# Redesigning a minibinder against an Lrp/AsnC family regulator

The target is a transcriptional regulator of the Lrp/AsnC family, or possibly one domain of it. Its binding site spans several β-strands, their neighboring loops and one side of a helix, mixing hydrophobic and charged side chains.

Target sequence: MPDAFVLFKTEPSHEHDVYIALDGHPEVAEVHALYGEFDLLIRITSTDSKTLSNLLMNTFRRINGVRETQTMIAVEGA

Starting binder, 87 residues: SLPEEARRELEEYVRLLEARLARARARGEDPGLIRELELAVWRHQSQISFLESADGSVARVFSPEEIARQARLRRDGAREDVRRLVQ

The two are predicted to dock like this:
Amino acid sequence: MPDAFVLFKTEPSHEHDVYIALDGHPEVAEVHALYGEFDLLIRITSTDSKTLSNLLMNTFRRINGVRETQTMIAVEGA
Amino acid sequence: SLPEEARRELEEYVRLLEARLARARARGEDPGLIRELELAVWRHQSQISFLESADGSVARVFSPEEIARQARLRRDGAREDVRRLVQ
């Protein structure tokens, strides 16, 4: 499965706390702060869609201060 | 290139913020100011990592135009934080 990227909207006072929680997660390869509509971007090294869905539902969306997520699947070379 | 230029400028601004933070800690300045400086350092260091990935993983998700926009916003935001927080 290609890498997944997840965009996060956070509560204004929680951006740092959310970043720390994401950066500490073993399946998160990169965490980046953004300007604009979304606040953070992560890259996930996941091997299947069930694992990704479970991470989203049970881990990432439950982090205190996360308002919204949007997932994108990267297209590798085509 | 703009992302490379922005990254280098951002690194300079982060060093200025880090020096100001070190002085604030050494002088025992206001805890609220120290926290604000700590968050500014973290935010701009985190934003450098985006620009370091501009020709790699980030390019798989964002157009070159969006990456350039992000680079400009990061540089300008860090410059403003230096003006506001650094003496």
């Amino acid at each position: 499965m290609p890498d997944a990227f997840v965009l996060f909207k956070t509560e204004p006072s929680h951006e740092h706390d959310v970043y720390i929680a994401l950066d500490g997660h073993p399946e998160v390869a990169e965490v980046h702060a953004l300007y604009g509509e979304f606040d953070l971007l992560i890259r996930i090294t996941s091997t299947d869609s069930k694992t990704l869905s479970n991470l989203l539902m049970n881990t990432f969306r439950r982090i205190n201060g996360v308002r919204e997520t949007q997932t994108m699947i990267a297209v590798e070379g085509a | 290139s703009l992302p490379e230029e922005a990254r280098r400028e951002l690194e300079e601004y982060v060093r200025l913020l880090e020096a100001r933070l070190a002085r604030a800690r050494a002088r025992g300045e206001d805890p609220g100011l120290i926290r604000e400086l700590e968050l500014a350092v973290w935010r701009h260091q985190s934003q450098i990592s985006f620009l370091e990935s501009a020709d790699g993983s980030v390019a798989r998700v964002f157009s070159p135009e969006e990456i350039a926009r992000q680079a400009r916003l990061r540089r300008d935001g860090a410059r403003e934080d230096v003006r506001r927080l650094v003496q």

All structures and binding effects here are computed, and none comes from experiment. Each variant is built on the running best and compared with it, and replacements always refer to the binder.

## S46T/Q47M

In binder helix 2, S46 lies against target Y19 and hydrogen-bonds to the backbone of target A33, while Q47 rests on target Y35. Replacing both improves predicted binding, and the variant becomes the running best. T46 contacts target Y19, H32 and A33, and M47 covers A33 as well as Y35. Extra nonpolar surface probably fits this patch better, though either replacement could be responsible.

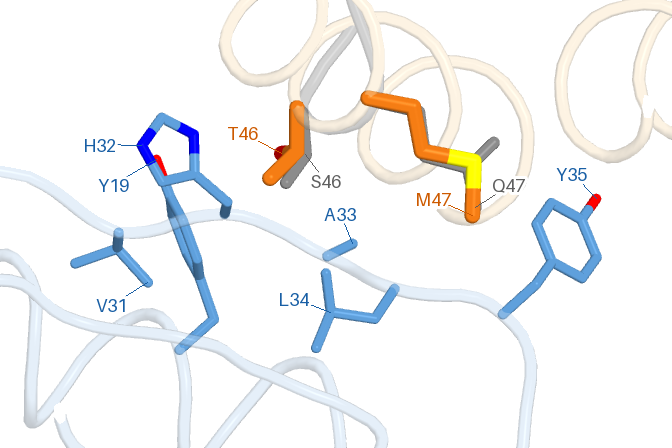
S46T/Q47M near target Y19, H32, A33 and Y35, with old side chains gray, new ones orange and target residues blue. The close-ups each come from a single predicted structure, whose polar contacts are dashed; only those that persist from model to model count as bonds in the text.

## L39M

Binder L39, earlier in helix 2, leans on target H16. Methionine is predicted to be neutral and is not kept. It makes the same contact, so either flexible hydrophobic chain seems adequate.

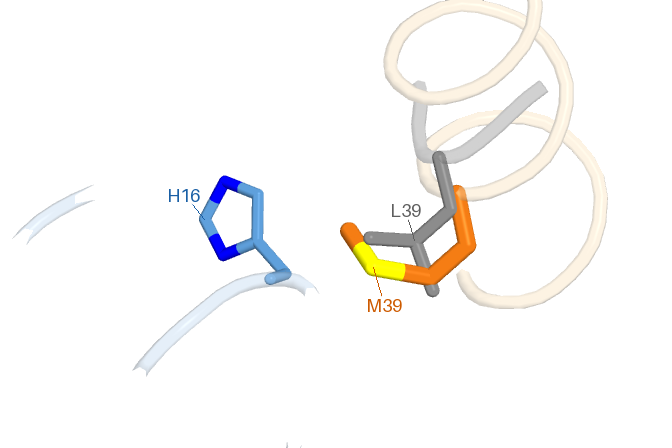
L39M beside target H16.

## M47L/R60H

Binder M47 covers target A33 and Y35. R60, in helix 3, touches target A74 and forms a salt bridge with D3, but also lies near the like-charged target R43. Predicted binding is essentially unchanged, and the running best stands. L47 preserves methionine's contacts, while H60 only grazes A74. Relief of repulsion may offset the lost salt bridge.

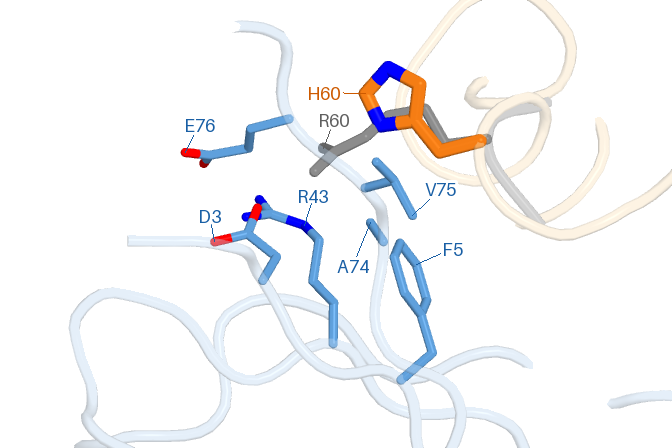
R60H with target D3, R43, A74 and E76.

## R60Y/Q70M

Binder R60 pairs with target D3, and Q70, in helix 4, lies on target Y35 and hydrogen-bonds to its backbone. The calculation disfavors this pair of replacements. The variant has no reliable pose, so its contacts cannot explain the result, although a methionine side chain could not supply glutamine's hydrogen bond.

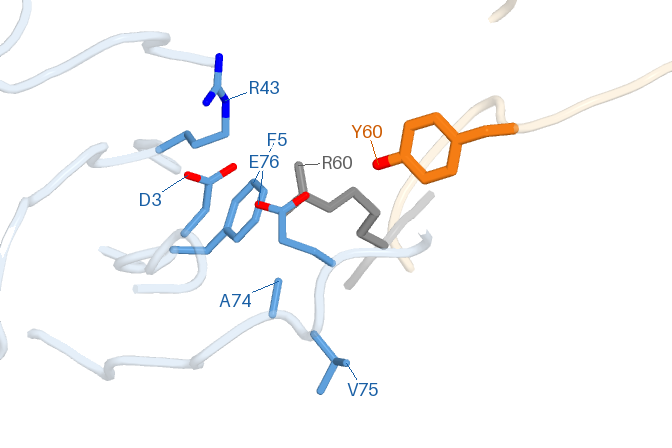
R60Y, overlaid on the earlier design's pose, near target D3, F5, R43 and A74.

## R35K/L39M

Binder R35, in helix 2, just brushes target H16, where L39 also sits. The replacements leave predicted binding about the same and are set aside. K35 finds no lasting partner, and M39 again meets H16. Position 35 appears peripheral.

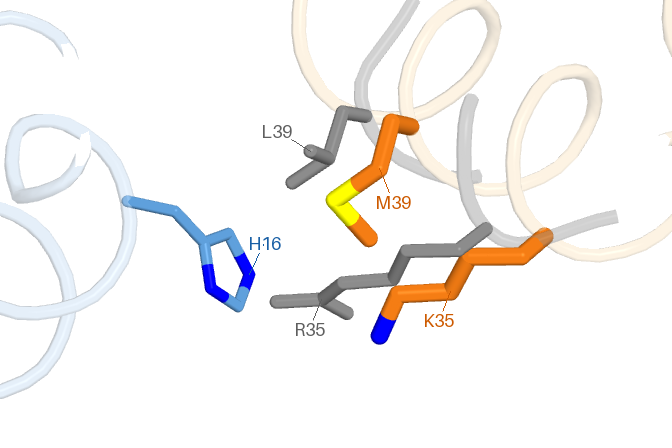
R35K/L39M near target H16.

## S57W

Binder S57, in helix 3, sits against target F5 and hydrogen-bonds to E30. Tryptophan is expected to hurt. It retains both interactions and reaches target H32, L41 and R43, but binder T46 loses contact with H32 and A33, and R60 packs less against D3. The large ring probably gains its contacts by shifting the rest of the binder.

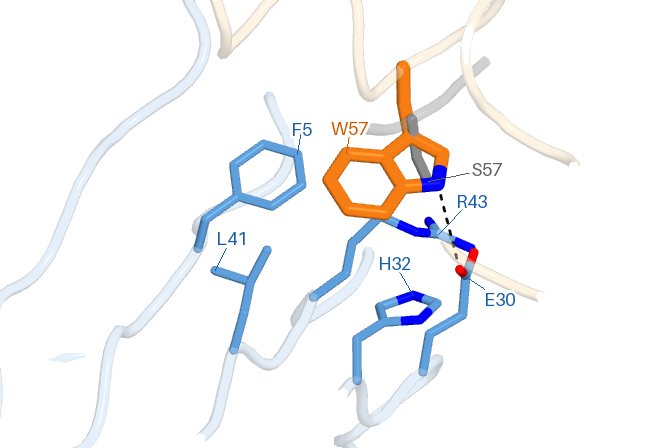
S57W among target F5, E30, H32, L41 and R43.

## R35Q/V58K

Binder R35 makes only glancing contact with target H16, whereas V58, in helix 3, packs against target H32. Predicted binding is reduced. No dependable pose emerges, leaving the cause open. Putting a charge on a hydrophobic packing position is one plausible cost.

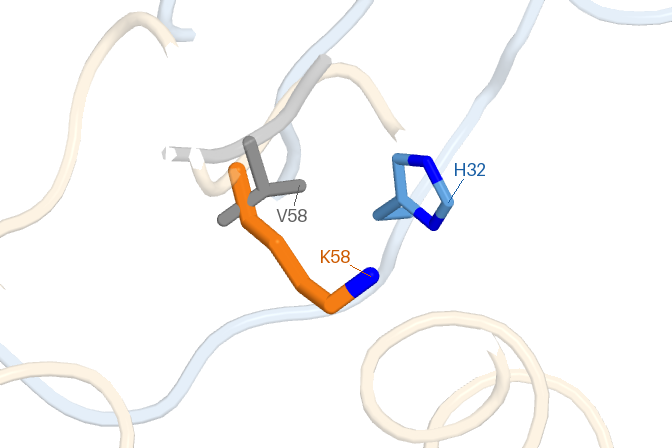
V58K beside target H32.

## F50L/V58Y

Binder F50, in helix 2, lies across target H32 and L34, with a backbone hydrogen bond to H32, which V58 also touches. Together the replacements are predicted to be deleterious. The pose is again uncertain. Moving the aromatic ring from one position to the other may spoil the fit around H32, but no contacts confirm that.

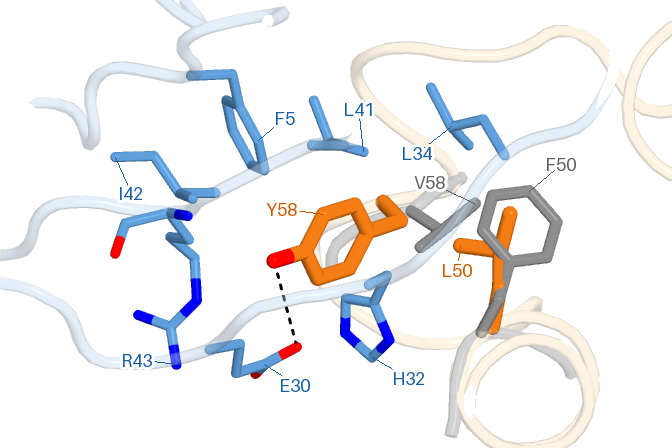
F50L/V58Y near target H32, L34 and L41.

## S49Y/R60A

Binder S49, in helix 2, hydrogen-bonds to target H32, and R60 bridges to target D3. This variant is predicted to be neutral and is not adopted. Y49 hardly reaches H32, and A60 only skims target F5 and A74. Neither polar interaction looks indispensable in this background, though the two effects might offset each other.

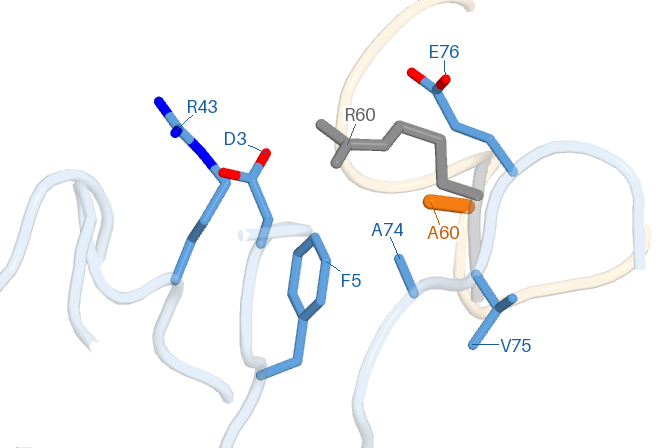
R60A with target D3, F5, R43 and A74.

## R74V

Binder R74, in helix 4, lies along target Y35 and hydrogen-bonds to the backbone of target A33. Valine is predicted to stabilize the complex greatly, giving a new running best.

V74 still contacts Y35 but gives up the hydrogen bond, and binder Q70 loses its packing on Y35. The gains appear in helix 2: T46 forms a backbone-to-backbone hydrogen bond with target A33, S49 adds a backbone hydrogen bond to H32, and F50 reaches L41. The long arginine probably occupied space along the target strand, and removing it lets helix 2 settle closer.

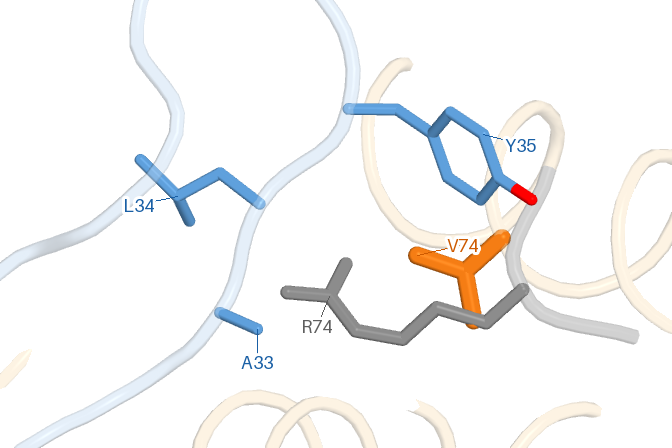
R74V near target A33, L34 and Y35.

## R43V/Q70M

Binder R43, in helix 2, forms a salt bridge with target E15 and hydrogen-bonds to the backbone of L34. Q70 touches target L34 and bonds to the Y35 backbone. Predicted binding falls sharply with these replacements. V43 has no persistent contact, M70 scarcely meets Y35, and binder T46 loses its backbone bond to A33. Small packing gains in helix 3 apparently cannot make up for the missing polar anchors, whose separate contributions are unknown.

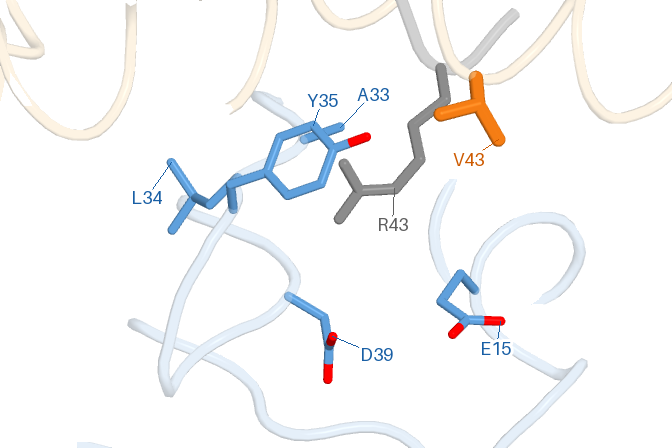
R43V near target E15, L34 and Y35.

## M47A/S49E

Binder M47 covers target A33 and Y35, while S49 hydrogen-bonds to target H32 and the V31 backbone. The variant is strongly disfavored by the calculation. A47 retains little contact, and E49 merely brushes target Y19. Binder R43 and H44 pick up Y35, but T46 and F50 lose their backbone bonds to the target strand. Lost packing, a charge beside the strand, or both may unseat helix 2.

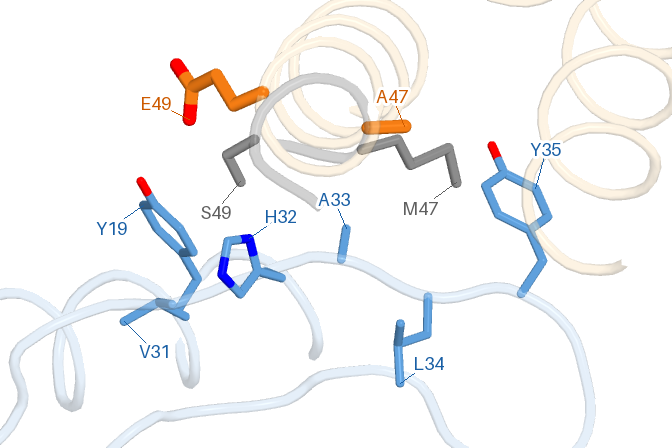
M47A/S49E with target Y19, V31, H32, A33 and Y35.

## S53A

Binder S53, in helix 2, is in marginal contact with target E30 and H32. Alanine makes no appreciable difference to predicted binding, so serine stays. The contacts remain just as faint, suggesting that the hydroxyl contributes little.

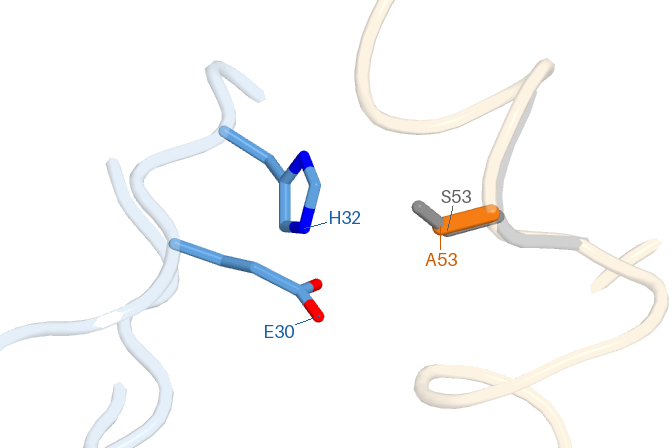
S53A beside target E30 and H32.

## M47R/L73G

Binder M47 rests on target A33 and Y35, and L73, in helix 4, also leans on Y35. The pair is predicted to be beneficial, and both replacements are carried forward. R47 keeps the A33 contact and adds a hydrogen bond to the target L34 backbone. G73 nearly lets go of Y35, while binder Q70 regains its packing there. Arginine's aliphatic stem and polar tip may suit this exposed backbone, or glycine may make room around Y35. The variant does not separate these explanations.

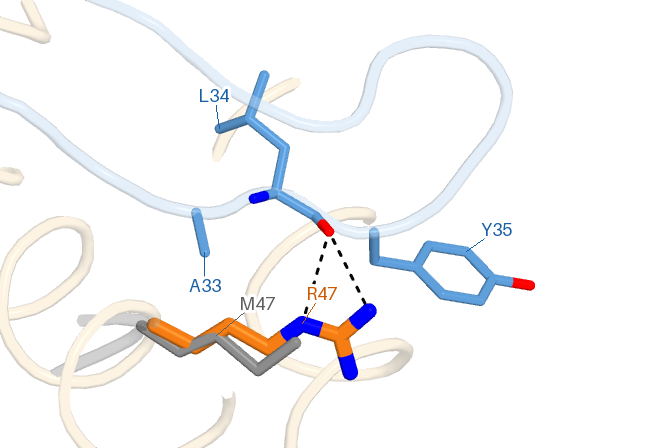
M47R near target A33, L34 and Y35.

## S57N/Q70A

Binder S57 contacts target F5 and E30, while Q70 packs against target L34 and Y35 and bonds to the Y35 backbone. The replacements are predicted to destabilize the complex severely. N57 keeps serine's interactions and adds target R43, but A70 almost loses Y35, and binder T46 and S49 lose backbone bonds to the strand. Both crowding at 57, as suspected with tryptophan, and loss of the glutamine anchor are plausible causes.

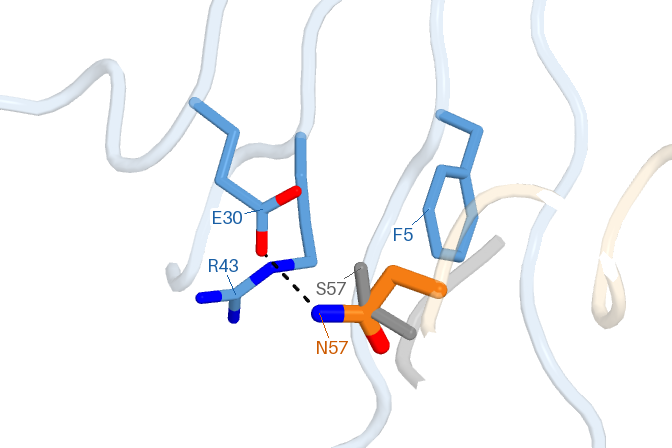
S57N with target F5, E30 and R43.

## S53I/R60L

Binder S53 lightly touches target E30 and H32. R60 now forms salt bridges with target D3 and E76 and packs on A74. This combination is expected to hurt considerably. I53 presses against H32, L60 keeps only A74, and binder S57 loses its hydrogen bond to E30. Because earlier variants tolerated losing R60, the branched isoleucine is a reasonable suspect, although the salt bridges may matter more in this background.

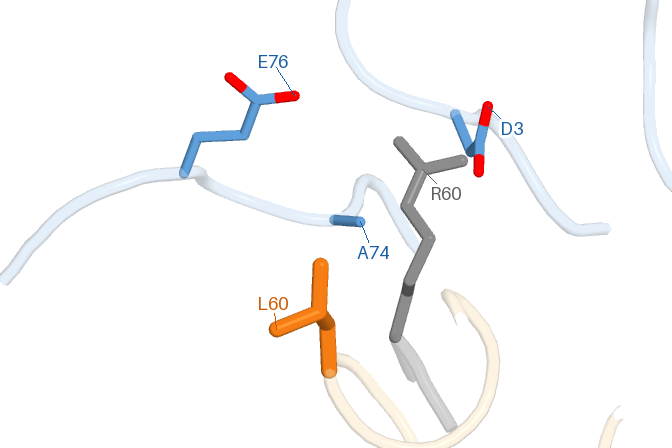
R60L near target D3, A74 and E76.

## L39F

Binder L39 still lies against target H16. With phenylalanine, predicted binding is reduced. F39 leaves H16 and only grazes target E15, even though binder S49 recovers a bond to the V31 backbone. The rigid ring probably cannot fit where leucine and methionine do.

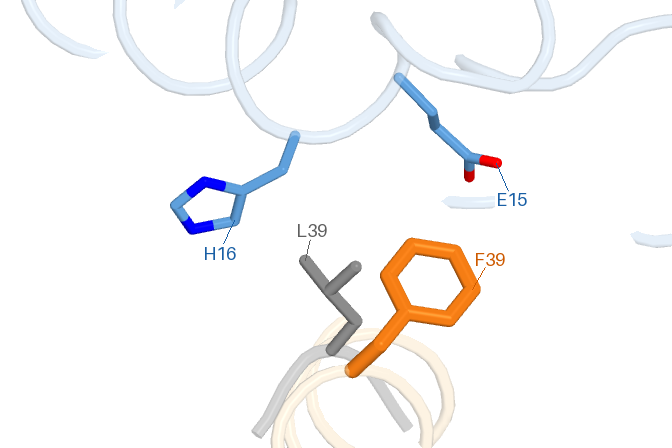
L39F beside target E15 and H16.

## The resulting design

The best design overall is the M47R/L73G variant, which differs from the start by S46T/Q47R/L73G/R74V. Its predicted binding is much improved, and its interface is modelled with confidence.

Final binder sequence: SLPEEARRELEEYVRLLEARLARARARGEDPGLIRELELAVWRHQTRISFLESADGSVARVFSPEEIARQARGVRDGAREDVRRLVQ

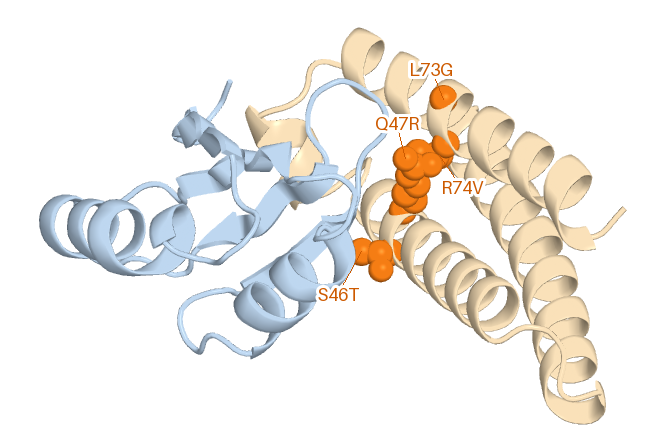
The final complex, with the target pale blue, the binder pale orange and side chains that differ from the start as orange spheres.

## What the predictions favor

The predictions favor seating binder helix 2 closely along target V31 to L34. The best design does this with compact threonine at 46, serine at 49, aromatic F50 over target H32, L34 and L41, and a long side chain at 47, where methionine, leucine and arginine all serve. A small hydrophobic residue in place of arginine at 74 gives the clearest single gain, apparently by making room.

Against the target helix, binder position 39 suits leucine or methionine, R43 pairs with target E15, and the untested W42 covers E15, H16 and Y19. Binder V61 and F62, also untested, supply hydrophobic contact around target F5, M72 and L41. Q70 is worth keeping for its bond to the target Y35 backbone, since every variant lacking it fares worse, though always alongside another replacement. R60 complements target D3 and E76 but is sometimes dispensable.

The calculations argue against large rings at binder positions 39 and 57. Less certainly, because the replacements come in pairs, they discourage bulk at 53, lysine or tyrosine at 58, and alanine at 47 combined with glutamate at 49. Added local contacts appear to be a poor trade whenever they pull helix 2 away from the target strand.